# Minibinder design against a non-canonical purine NTP pyrophosphatase

The target was the non-canonical purine NTP pyrophosphatase from Candidatus Blackburnbacteria.

Target sequence: MKIDFITSNAAKVNLANERLAKYGVEVLQKPLPLYEIQSLDIIEVAKSKAEQALKFTSEPFIIEDSSMCIKSLNNFPGTLLKPVFDSLGDELILRLLKKGQDRSVTVISQLIYYPGKNKELKLFQGTYNGVLPNEPRGDNMRGWKVSRIFIPKNKDKTLAEMNDQEWQEFLDDFRQDDHFEKLGNWISEK

Starting binder sequence: GKSEDEKIEKLRELMEAYQEYQRKIKKFLKEAKKNGFTAEEVRDELKKIARDFQEKVEKVMKKNS

Predicted starting complex, target first:
């Protein structure tokens, strides 16, 4: 089974293939010029992109969107993650937190899946709890904008600091909350 | 690029706009529940609030780039 991943980020496609291959799914990169609306609702953002993609293709596809919710900032930046990080980088947001403040953060990632043949869109969501470091650390983004400033629950490194083994351990630890694993399981049931 | 002071001020403006948008949504949903608004009325007003928010974000992002 082949699924197009609507993205210009090859690292996302590689990671999706690593997660979905065991379900008999091959993920192909398909970059399309999609416009991203500004909304607090990550589901609304993803649905808007999917509707745009349907103007370009009728083949099965996925779109992945992420939001970053910093508890002490009332969940800012939320779905503004991409425009904030693309324009202002990932360091300055840490300066909004004072020493001693709660550094809890939740990253929410989701896939919207179009199965093809005019079938309904499906939604799969992953939730990743962690903390913000005092400064960005690491060099390996792994296709996620948050990787230098997200320390997963029960870890002491940012995602960008992890070697390949540590990265696989992170993915295994969050498997039950992983949006790709949820998609793969759904596909395997039918 | 741009001075870090200008970037951090832009970031603070975005955070303030985001928090105001959250407050408007919460206030509206409370009023909608109290006054028995229909699902369509709720959806239409939420879209208006979201559009206003999008316009504010775009304005802030254009400042002093």
């Amino acid at each position: 089974m082949k699924i197009d991943f609507i993205t210009s980020n090859a690292a996302k496609v590689n990671l999706a293939n690593e997660r979905l291959a065991k379900y008999g799914v091959e993920v192909l990169q398909k970059p399309l010029p999609l416009y991203e609306i500004q909304s607090l609702d990550i589901i609304e953002v993803a649905k808007s992109k999917a509707e745009q993609a349907l103007k370009f293709t009728s083949e099965p596809f996925i779109i992945e969107d992420s939001s970053m919710c910093i508890k002490s900032l009332n969940n800012f930046p939320g779905t503004l993650l991409k425009p904030v990080f693309d324009s202002l980088g990932d360091e300055l947001i840490l300066r909004l937190l004072k020493k001693g403040q709660d550094r809890s953060v939740t990253v929410i990632s989701q896939l919207i899946y179009y199965p093809g043949k005019n079938k309904e869109l499906k939604l799969f969501q992953g939730t990743y709890n962690g903390v913000l470091p005092n400064e960005p650390r690491g060099d390996n983004m792994r296709g996620w904008k948050v990787s230098r400033i997200f320390i997963p629950k029960n870890k002491d490194k940012t995602l960008a600091e992890m070697n390949d083994q540590e990265w696989q351990e992170f993915l295994d630890d969050f498997r039950q909350d992983d949006h790709f694993e949820k998609l793969g399981n759904w596909i395997s049931e039918k | 690029g741009k001075s870090e002071d200008e970037k951090i001020e832009k970031l603070r403006e975005l955070m303030e706009a985001y928090q105001e948008y959250q407050r408007k949504i919460k206030k509206f949903l409370k009023e909608a529940k109290k006054n028995g608004f229909t699902a369509e009325e709720v959806r239409d007003e939420l879209k208006k609030i979201a559009r206003d928010f999008q316009e504010k974000v775009e304005k802030v992002m254009k400042k002093n780039s």

Every structure and binding effect described here was computed rather than measured.

## Q54H and V57E

The replacements Q54H and V57E, both in the binder's second helix, gave a predicted loss against the starting design. Binder Gln54 had hydrogen-bonded to target Tyr35 and rested against Gln38, while binder Val57 had touched target Leu80. The mutant could not be placed reliably, but putting a carboxylate beside that leucine was a plausible cost. The starting design remained the parent sequence.

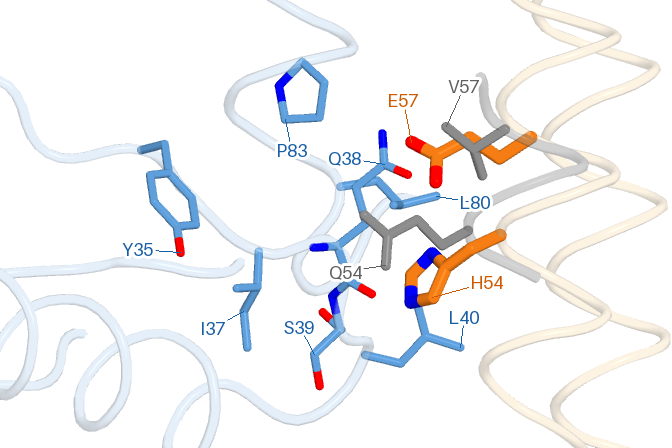
Q54H and V57E near target Tyr35, Gln38 and Leu80, with old side chains in gray, new ones in orange and target residues in blue. Dashes in these pictures mark polar contacts in a single prediction; the text follows the consensus of the predictions, so the two can differ.

## R12E, M15L and Y18N

Computed binding went down with R12E, M15L and Y18N in the first helix, and the mutant was dropped. Binder Arg12 had contacted target Leu96, and binder Met15 had met target Leu73 and Phe76. Binder Tyr18 had spread across target Leu40, Leu80 and the loop from Asn75 to Gly78, hydrogen-bonding to the Asn75 backbone. Asparagine may have been too short to replace that ring, although no dependable model of the complex emerged.

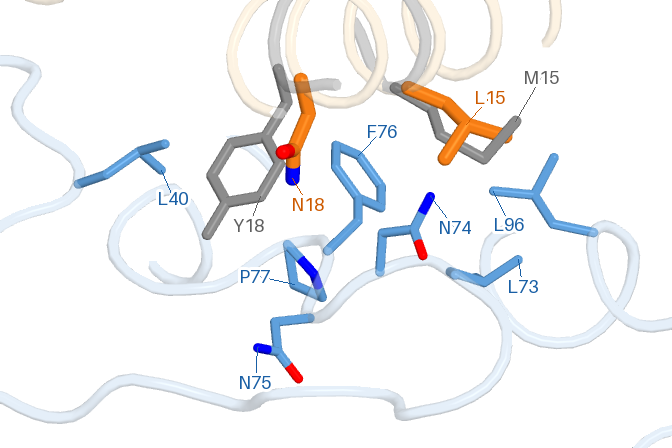
Y18N and M15L with target Leu40, Leu73, Asn75 and Phe76.

## E4Q and K10W

E4Q and K10W, early in the first helix, produced a predicted loss and were not kept. Binder Glu4 had formed a salt bridge with target Arg95, whereas binder Lys10 had only grazed target Leu88. With the mutant's position uncertain, the effect of removing those charges could not be separated from that of adding a bulky tryptophan.

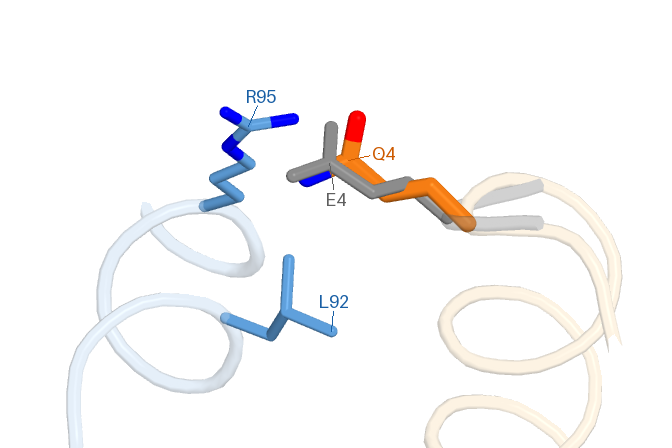
E4Q beside target Leu92 and Arg95.

## K10Q and L11F

Combining K10Q with L11F in the first helix caused a large predicted loss, so the parent sequence stood. Unlike its peripheral neighbor Lys10, binder Leu11 had nestled among target Phe76, Leu88, Leu92, Ile93 and Leu96. A rigid, wider phenyl ring may not have fitted this hydrophobic cluster, though there was no trustworthy structure to confirm a clash.

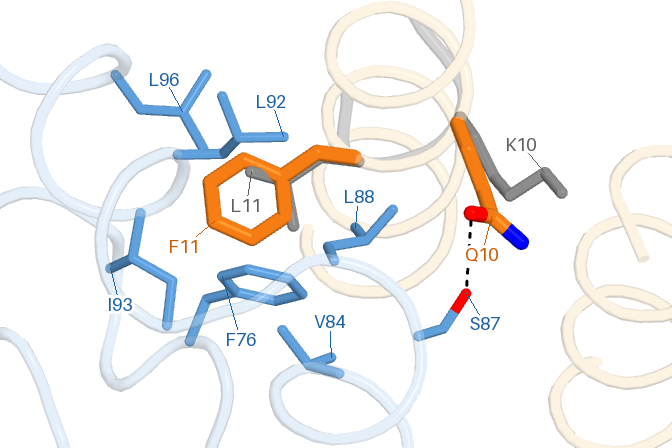
L11F and K10Q among target Phe76, Leu88, Leu92, Ile93 and Leu96.

## E4K and Q54F

Computed binding was essentially unchanged by E4K and Q54F, one in each helix, and neither was retained. Binder Lys4 formed a salt bridge with target Glu91 and touched Leu92, but now sat near the like charge of Arg95. Binder Phe54 gave up the hydrogen bond to target Tyr35 and lay against Gln38, Ser39, Leu40 and Leu80. Elsewhere, binder Lys10 gained contact with target Leu88, and binder Tyr18 withdrew from target Pro77 and Gly78. These exchanges appeared to cancel.

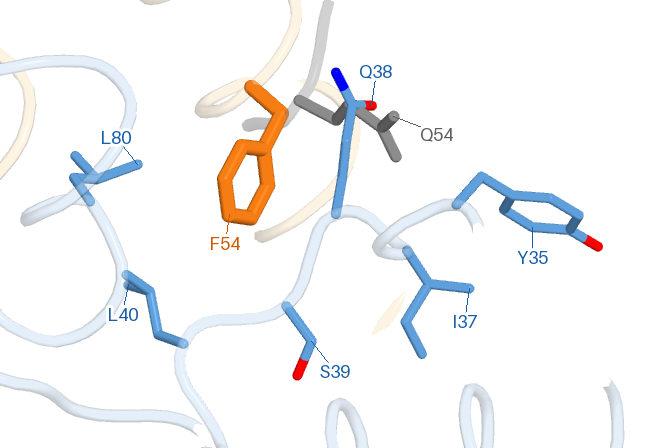
Q54F with target Tyr35, Gln38, Ser39, Leu40 and Leu80.

## Q22K, F53M and V57W

The mutant carrying Q22K, F53M and V57W showed a predicted loss and was set aside. In the first helix, binder Gln22 had touched target Leu40 and hydrogen-bonded to the Asn74 backbone. In the second, binder Phe53 and Val57 had both leaned on target Leu80. Reshaping that pair may have spoiled the fit, but the new contacts could not be established.

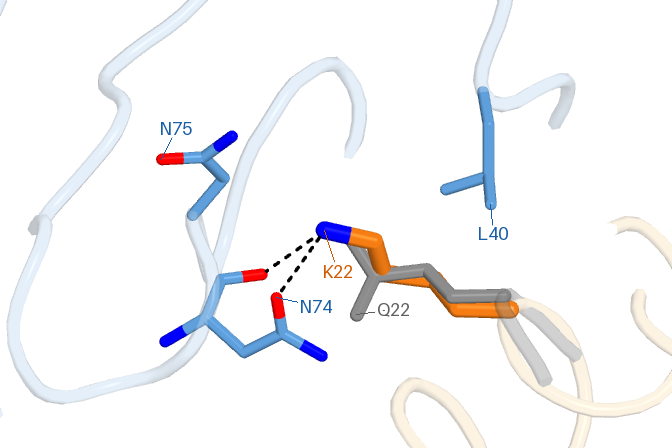
Q22K near target Leu40, Asn74 and Asn75.

## L14G and Y18E

With L14G and Y18E in the first helix, computed binding went down sharply, and both were discarded. Binder Leu14 and Tyr18 had each contacted target Phe76. No reliable arrangement was found for the mutant. Glycine removes a side chain and tends to weaken a helix, while glutamate replaces an aromatic ring with a charge, so the pair probably left this part of the target poorly covered.

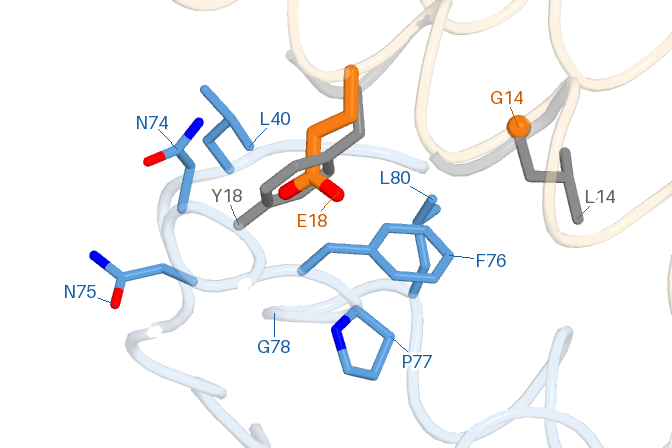
Y18E and L14G, with the mutant laid onto the parent's pose, near target Leu40, Asn75, Phe76 and Leu80.

## Q19R, Y21I and M61Q

A large predicted loss followed Q19R, Y21I and M61Q, leaving the parent sequence in place. In the first helix, binder Gln19 had hydrogen-bonded to the backbone of target Leu73, and binder Tyr21 had rested on target Leu40. Binder Met61, late in the second helix, had only brushed target Pro83 and Ser87. These modest contacts did not explain so large an effect, and the mutant's placement was unresolved.

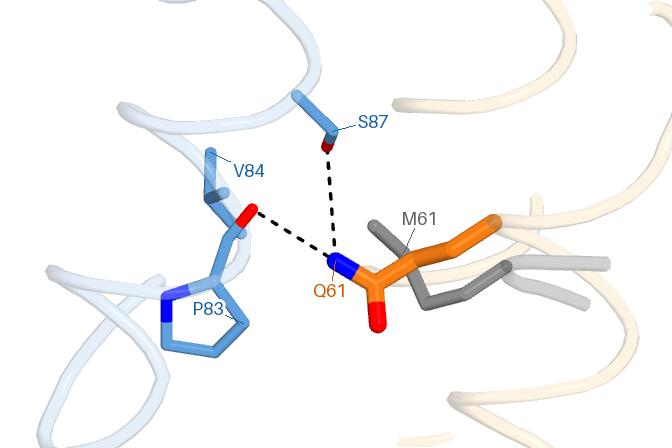
M61Q beside target Pro83, Val84 and Ser87.

## L11F and Y21F

L11F and Y21F, both in the first helix, sent computed binding steeply down and were rejected. Phenylalanine at binder position 21 preserved the ring that had met target Leu40, but at position 11 it changed the shape presented to the target's cluster around Phe76 and Leu92. L11F was the likelier cause, since both mutants containing it fared very badly. It was never tested alone, however, and neither complex could be modelled with confidence.

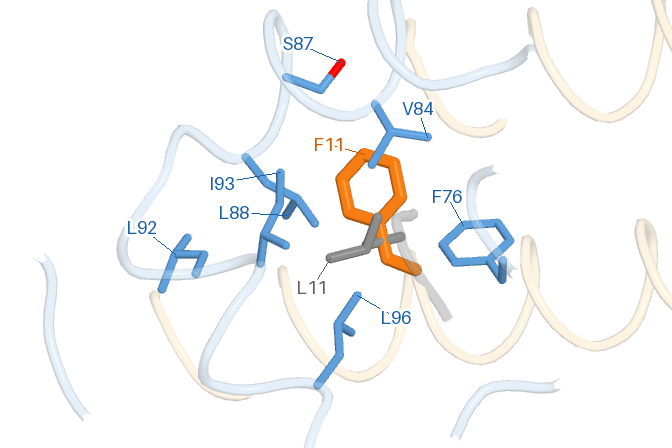
L11F with target Phe76, Val84, Leu88, Leu92 and Leu96.

## K7D and Q22V

The first-helix replacements K7D and Q22V brought a predicted loss and went no further. Binder Lys7 had lain against target Leu88 and Leu92, a role better suited to its long aliphatic stem than to a short aspartate. Valine also lacked the polar side chain of binder Gln22, which had hydrogen-bonded to the target's Asn74 backbone. Either could have mattered, and the model was too uncertain to tell.

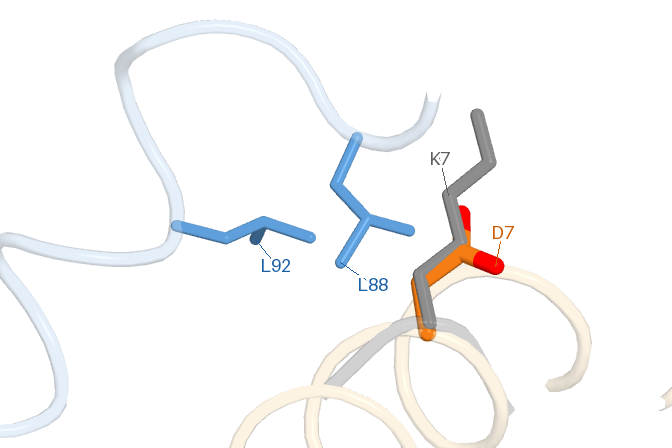
K7D next to target Leu88 and Leu92.

## R12E, Y18H and Q22S

R12E, Y18H and Q22S in the first helix left computed binding about level, and the parent sequence stayed. Binder His18 kept contact with target Leu40, Asn75 and Phe76, without tyrosine's backbone hydrogen bond or wider reach. Binder Glu12 and Ser22 scarcely reached target Leu96 and Leu40, respectively.

Binder Glu4 and Phe53 picked up target Leu92 and Ser39, while binder Leu11 and Tyr21 lost target Ile93 and Leu40. Histidine's smaller ring seemed to preserve enough packing at position 18.

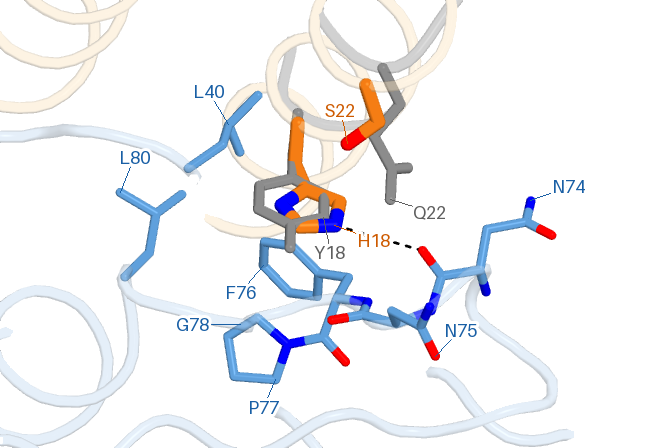
Y18H and Q22S with target Leu40, Asn74, Asn75 and Phe76.

## M15L and Q19I

M15L and Q19I, a turn apart in the first helix, yielded a predicted gain, and this mutant became the parent sequence. Binder Leu15 retained methionine's contacts with target Leu73 and Phe76. Binder Ile19 traded a hydrogen bond to the target's Leu73 backbone for packing against Asn74.

Binder Gln22 added a hydrogen bond to target Asn74 and binder Lys10 engaged target Leu88, although binder Leu11 and Tyr18 lost target Ile93 and Gly78, respectively. Less flexible hydrophobic side chains may have fitted the loop better, but neither replacement could be credited alone.

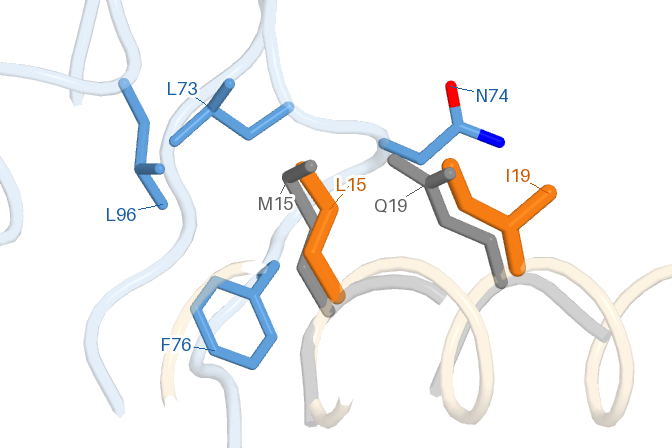
M15L and Q19I near target Leu73, Asn74, Phe76 and Leu96.

## I8F and A50D

Computed binding went up with I8F and A50D, and both were carried forward. In the first helix, binder Ile8 had touched target Leu92, whereas the new phenyl ring lay against target Arg95 and Leu96. Binder Asp50, in the second helix, only skimmed target Gln38, Ser39 and Leu40, making the ring the more apparent, though unproven, contributor.

Binder Leu11 regained target Ile93 and binder Leu15 reached target Leu96. In exchange, binder Glu4 lost its salt bridge to target Arg95, and binder Arg12 and Tyr18 eased off target Leu96 and Leu80.

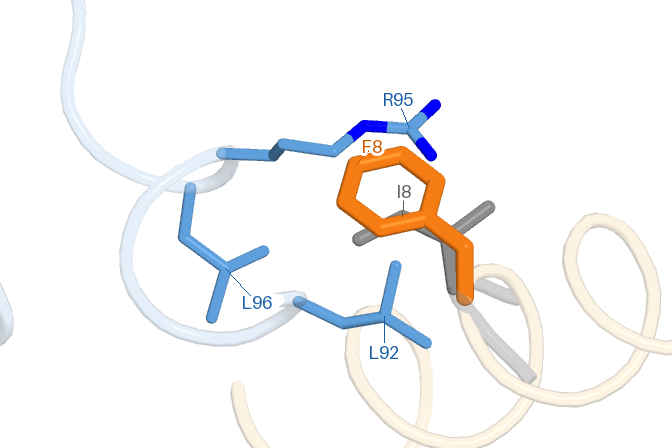
I8F beside target Leu92, Arg95 and Leu96.

## K7P and F8L

The adjacent replacements K7P and F8L led to a predicted loss and were dropped. Binder position 7 shifted from target Leu88 to Leu92. Binder Leu8 made only glancing contact with target Leu92, Arg95 and Leu96, and binder Leu15 lost target Leu96. Weaker packing probably contributed, and proline may also have disturbed the first helix because it lacks a backbone hydrogen-bond donor.

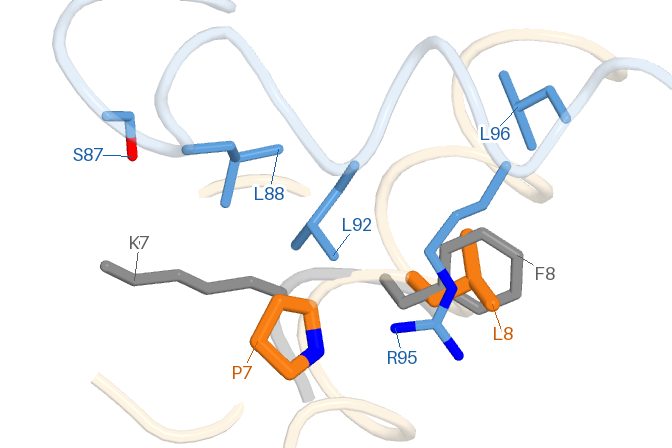
F8L and K7P with target Leu88, Leu92, Arg95 and Leu96.

## Y18H and L46K

Pairing Y18H with L46K gave a predicted gain and a new parent sequence. Binder His18 kept tyrosine's contacts with target Leu40 and Phe76, exchanged Asn75 for Asn74, and hydrogen-bonded to the Asn74 and Phe76 backbones. Its ability to both donate and accept hydrogen bonds plausibly suited this loop. In the second helix, binder Lys46 formed a salt bridge with target Glu44, where leucine had made no lasting contact.

Binder Glu4 recovered its bridge to target Arg95, while binder Gln22 lost a hydrogen bond to target Asn74 and binder Asp50 came near the like-charged target Glu44. Either replacement could have driven the gain.

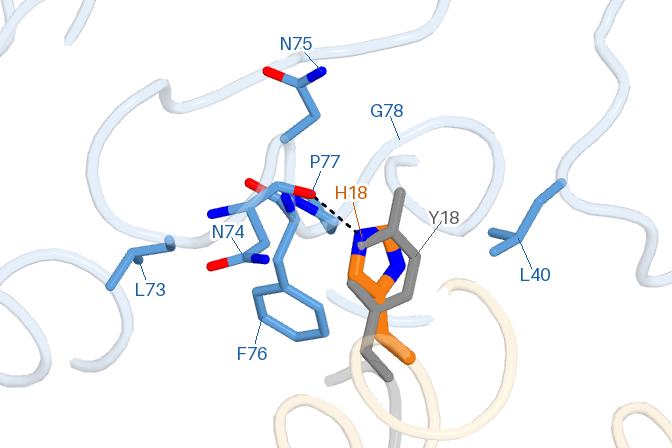
Y18H with target Leu40, Asn74, Asn75 and Phe76.

## R12E and K24A

No appreciable change in computed binding came from R12E and K24A in the first helix, so neither was adopted. Binder position 12 remained at the fringe of target Leu96 with either charge, and position 24 had no persistent target contact before or after. Both appeared to contribute little to this interface.

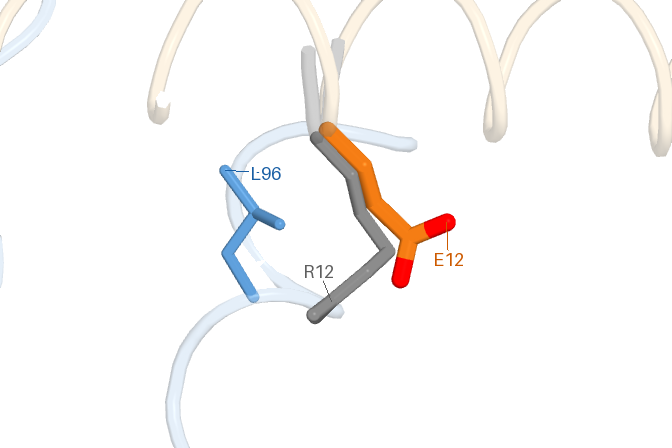
R12E near target Leu96.

## Y21Q, K34R and M61L

Y21Q, K34R and M61L moved computed binding up, and all three entered the parent sequence. Binder Leu61, in the second helix, settled against target Pro83 and Leu88, where methionine had hardly reached the surface. In the first helix, binder Gln21 maintained contact with target Leu40, and binder Arg34, like the lysine before it, made no stable contact.

Binder Gln22 and Asp50 gained packing against target Leu40 and Ser39, respectively, as binder His18 lost packing against target Leu40 and Asn74. The leucine's hydrophobic fit was a reasonable explanation, though it was not isolated.

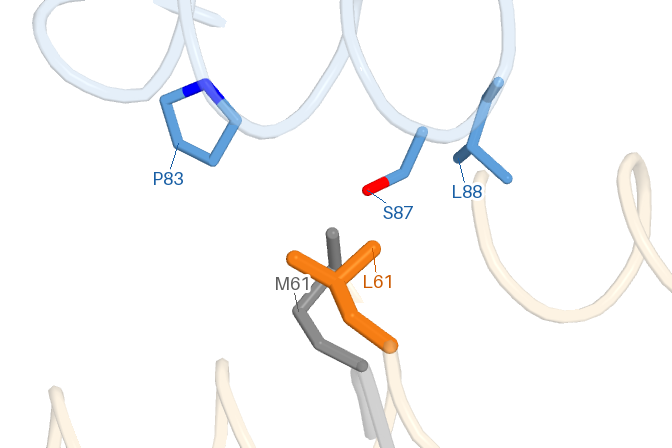
M61L beside target Pro83, Ser87 and Leu88.

## F8V, I19V and Q21R

A predicted loss came with F8V, I19V and Q21R in the first helix, and the parent sequence was retained. Binder Val8 touched target Leu92 and Arg95 but no longer Leu96. Binder Val19 and Arg21 still met target Asn74 and Leu40.

Binder Leu11 lost target Phe76, binder Gln22 lost target Leu40, and binder Lys46 lost its bridge to target Glu44. A new salt bridge from binder Asp5 to target Arg95, and contact between binder Arg12 and target Leu96, apparently did not compensate.

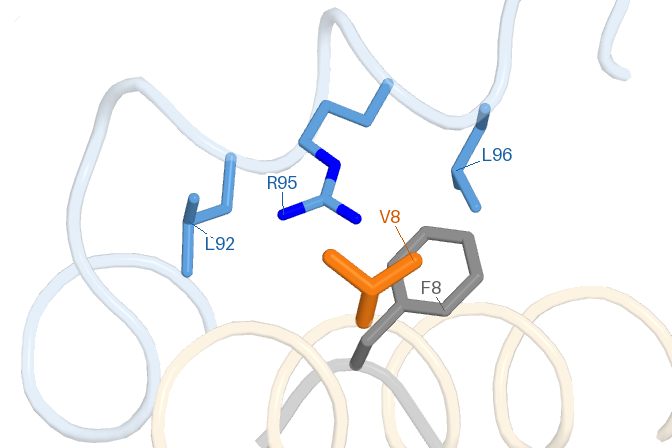
F8V with target Leu92, Arg95 and Leu96.

## The resulting design and the target's preferences

The best design carried I8F, M15L, Y18H, Q19I, Y21Q, K34R, L46K, A50D and M61L. It showed a large predicted gain over the start, with a confidently modelled interface.

Final binder sequence: GKSEDEKFEKLRELLEAHIEQQRKIKKFLKEAKRNGFTAEEVRDEKKKIDRDFQEKVEKVLKKNS

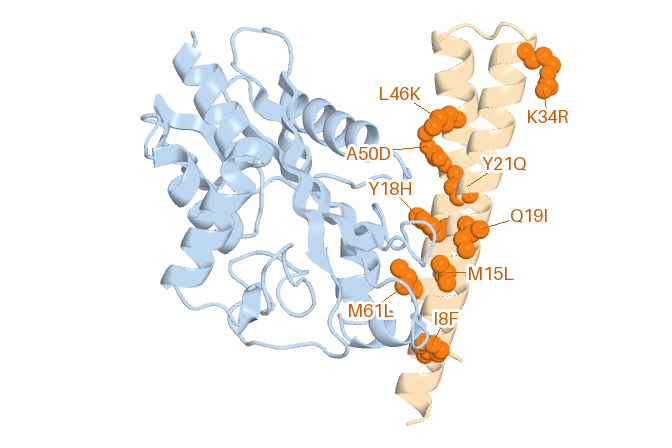
The whole final complex, with the target in pale blue, the binder in pale orange and side chains that differ from the start as orange spheres.

The predictions favored a hydrophobic face on the first helix against target Leu73, Phe76, Leu88, Leu92, Ile93 and Leu96. The binder supplied leucines at 11, 14 and 15, bordered by long lysines at 7 and 10, with phenylalanine at 8 over target Arg95 and Leu96. Along the target's Asn74 loop, the preferred combination was histidine at binder position 18 and glutamine at 22 for backbone hydrogen bonds, with isoleucine at 19 for packing. Binder Gln21 and Gln22 covered target Leu40.

On the second helix, the favored design placed nonpolar binder Phe53 and Val57 on target Leu80, and binder Leu61 on target Pro83 and Leu88. Binder Gln54 offered a hydrogen bond to target Tyr35, and binder Lys46 a positive charge to target Glu44. Binder positions 4, 12, 24 and 54 appeared to tolerate some change.

The predictions argued most consistently against phenylalanine at binder position 11. They also disfavored mutants with aspartate or proline at 7, leucine or valine in place of Phe8, glycine at 14, asparagine or glutamate at 18, and glutamate or tryptophan at 57. Because every mutant combined replacements, each of these single-position preferences remained an inference.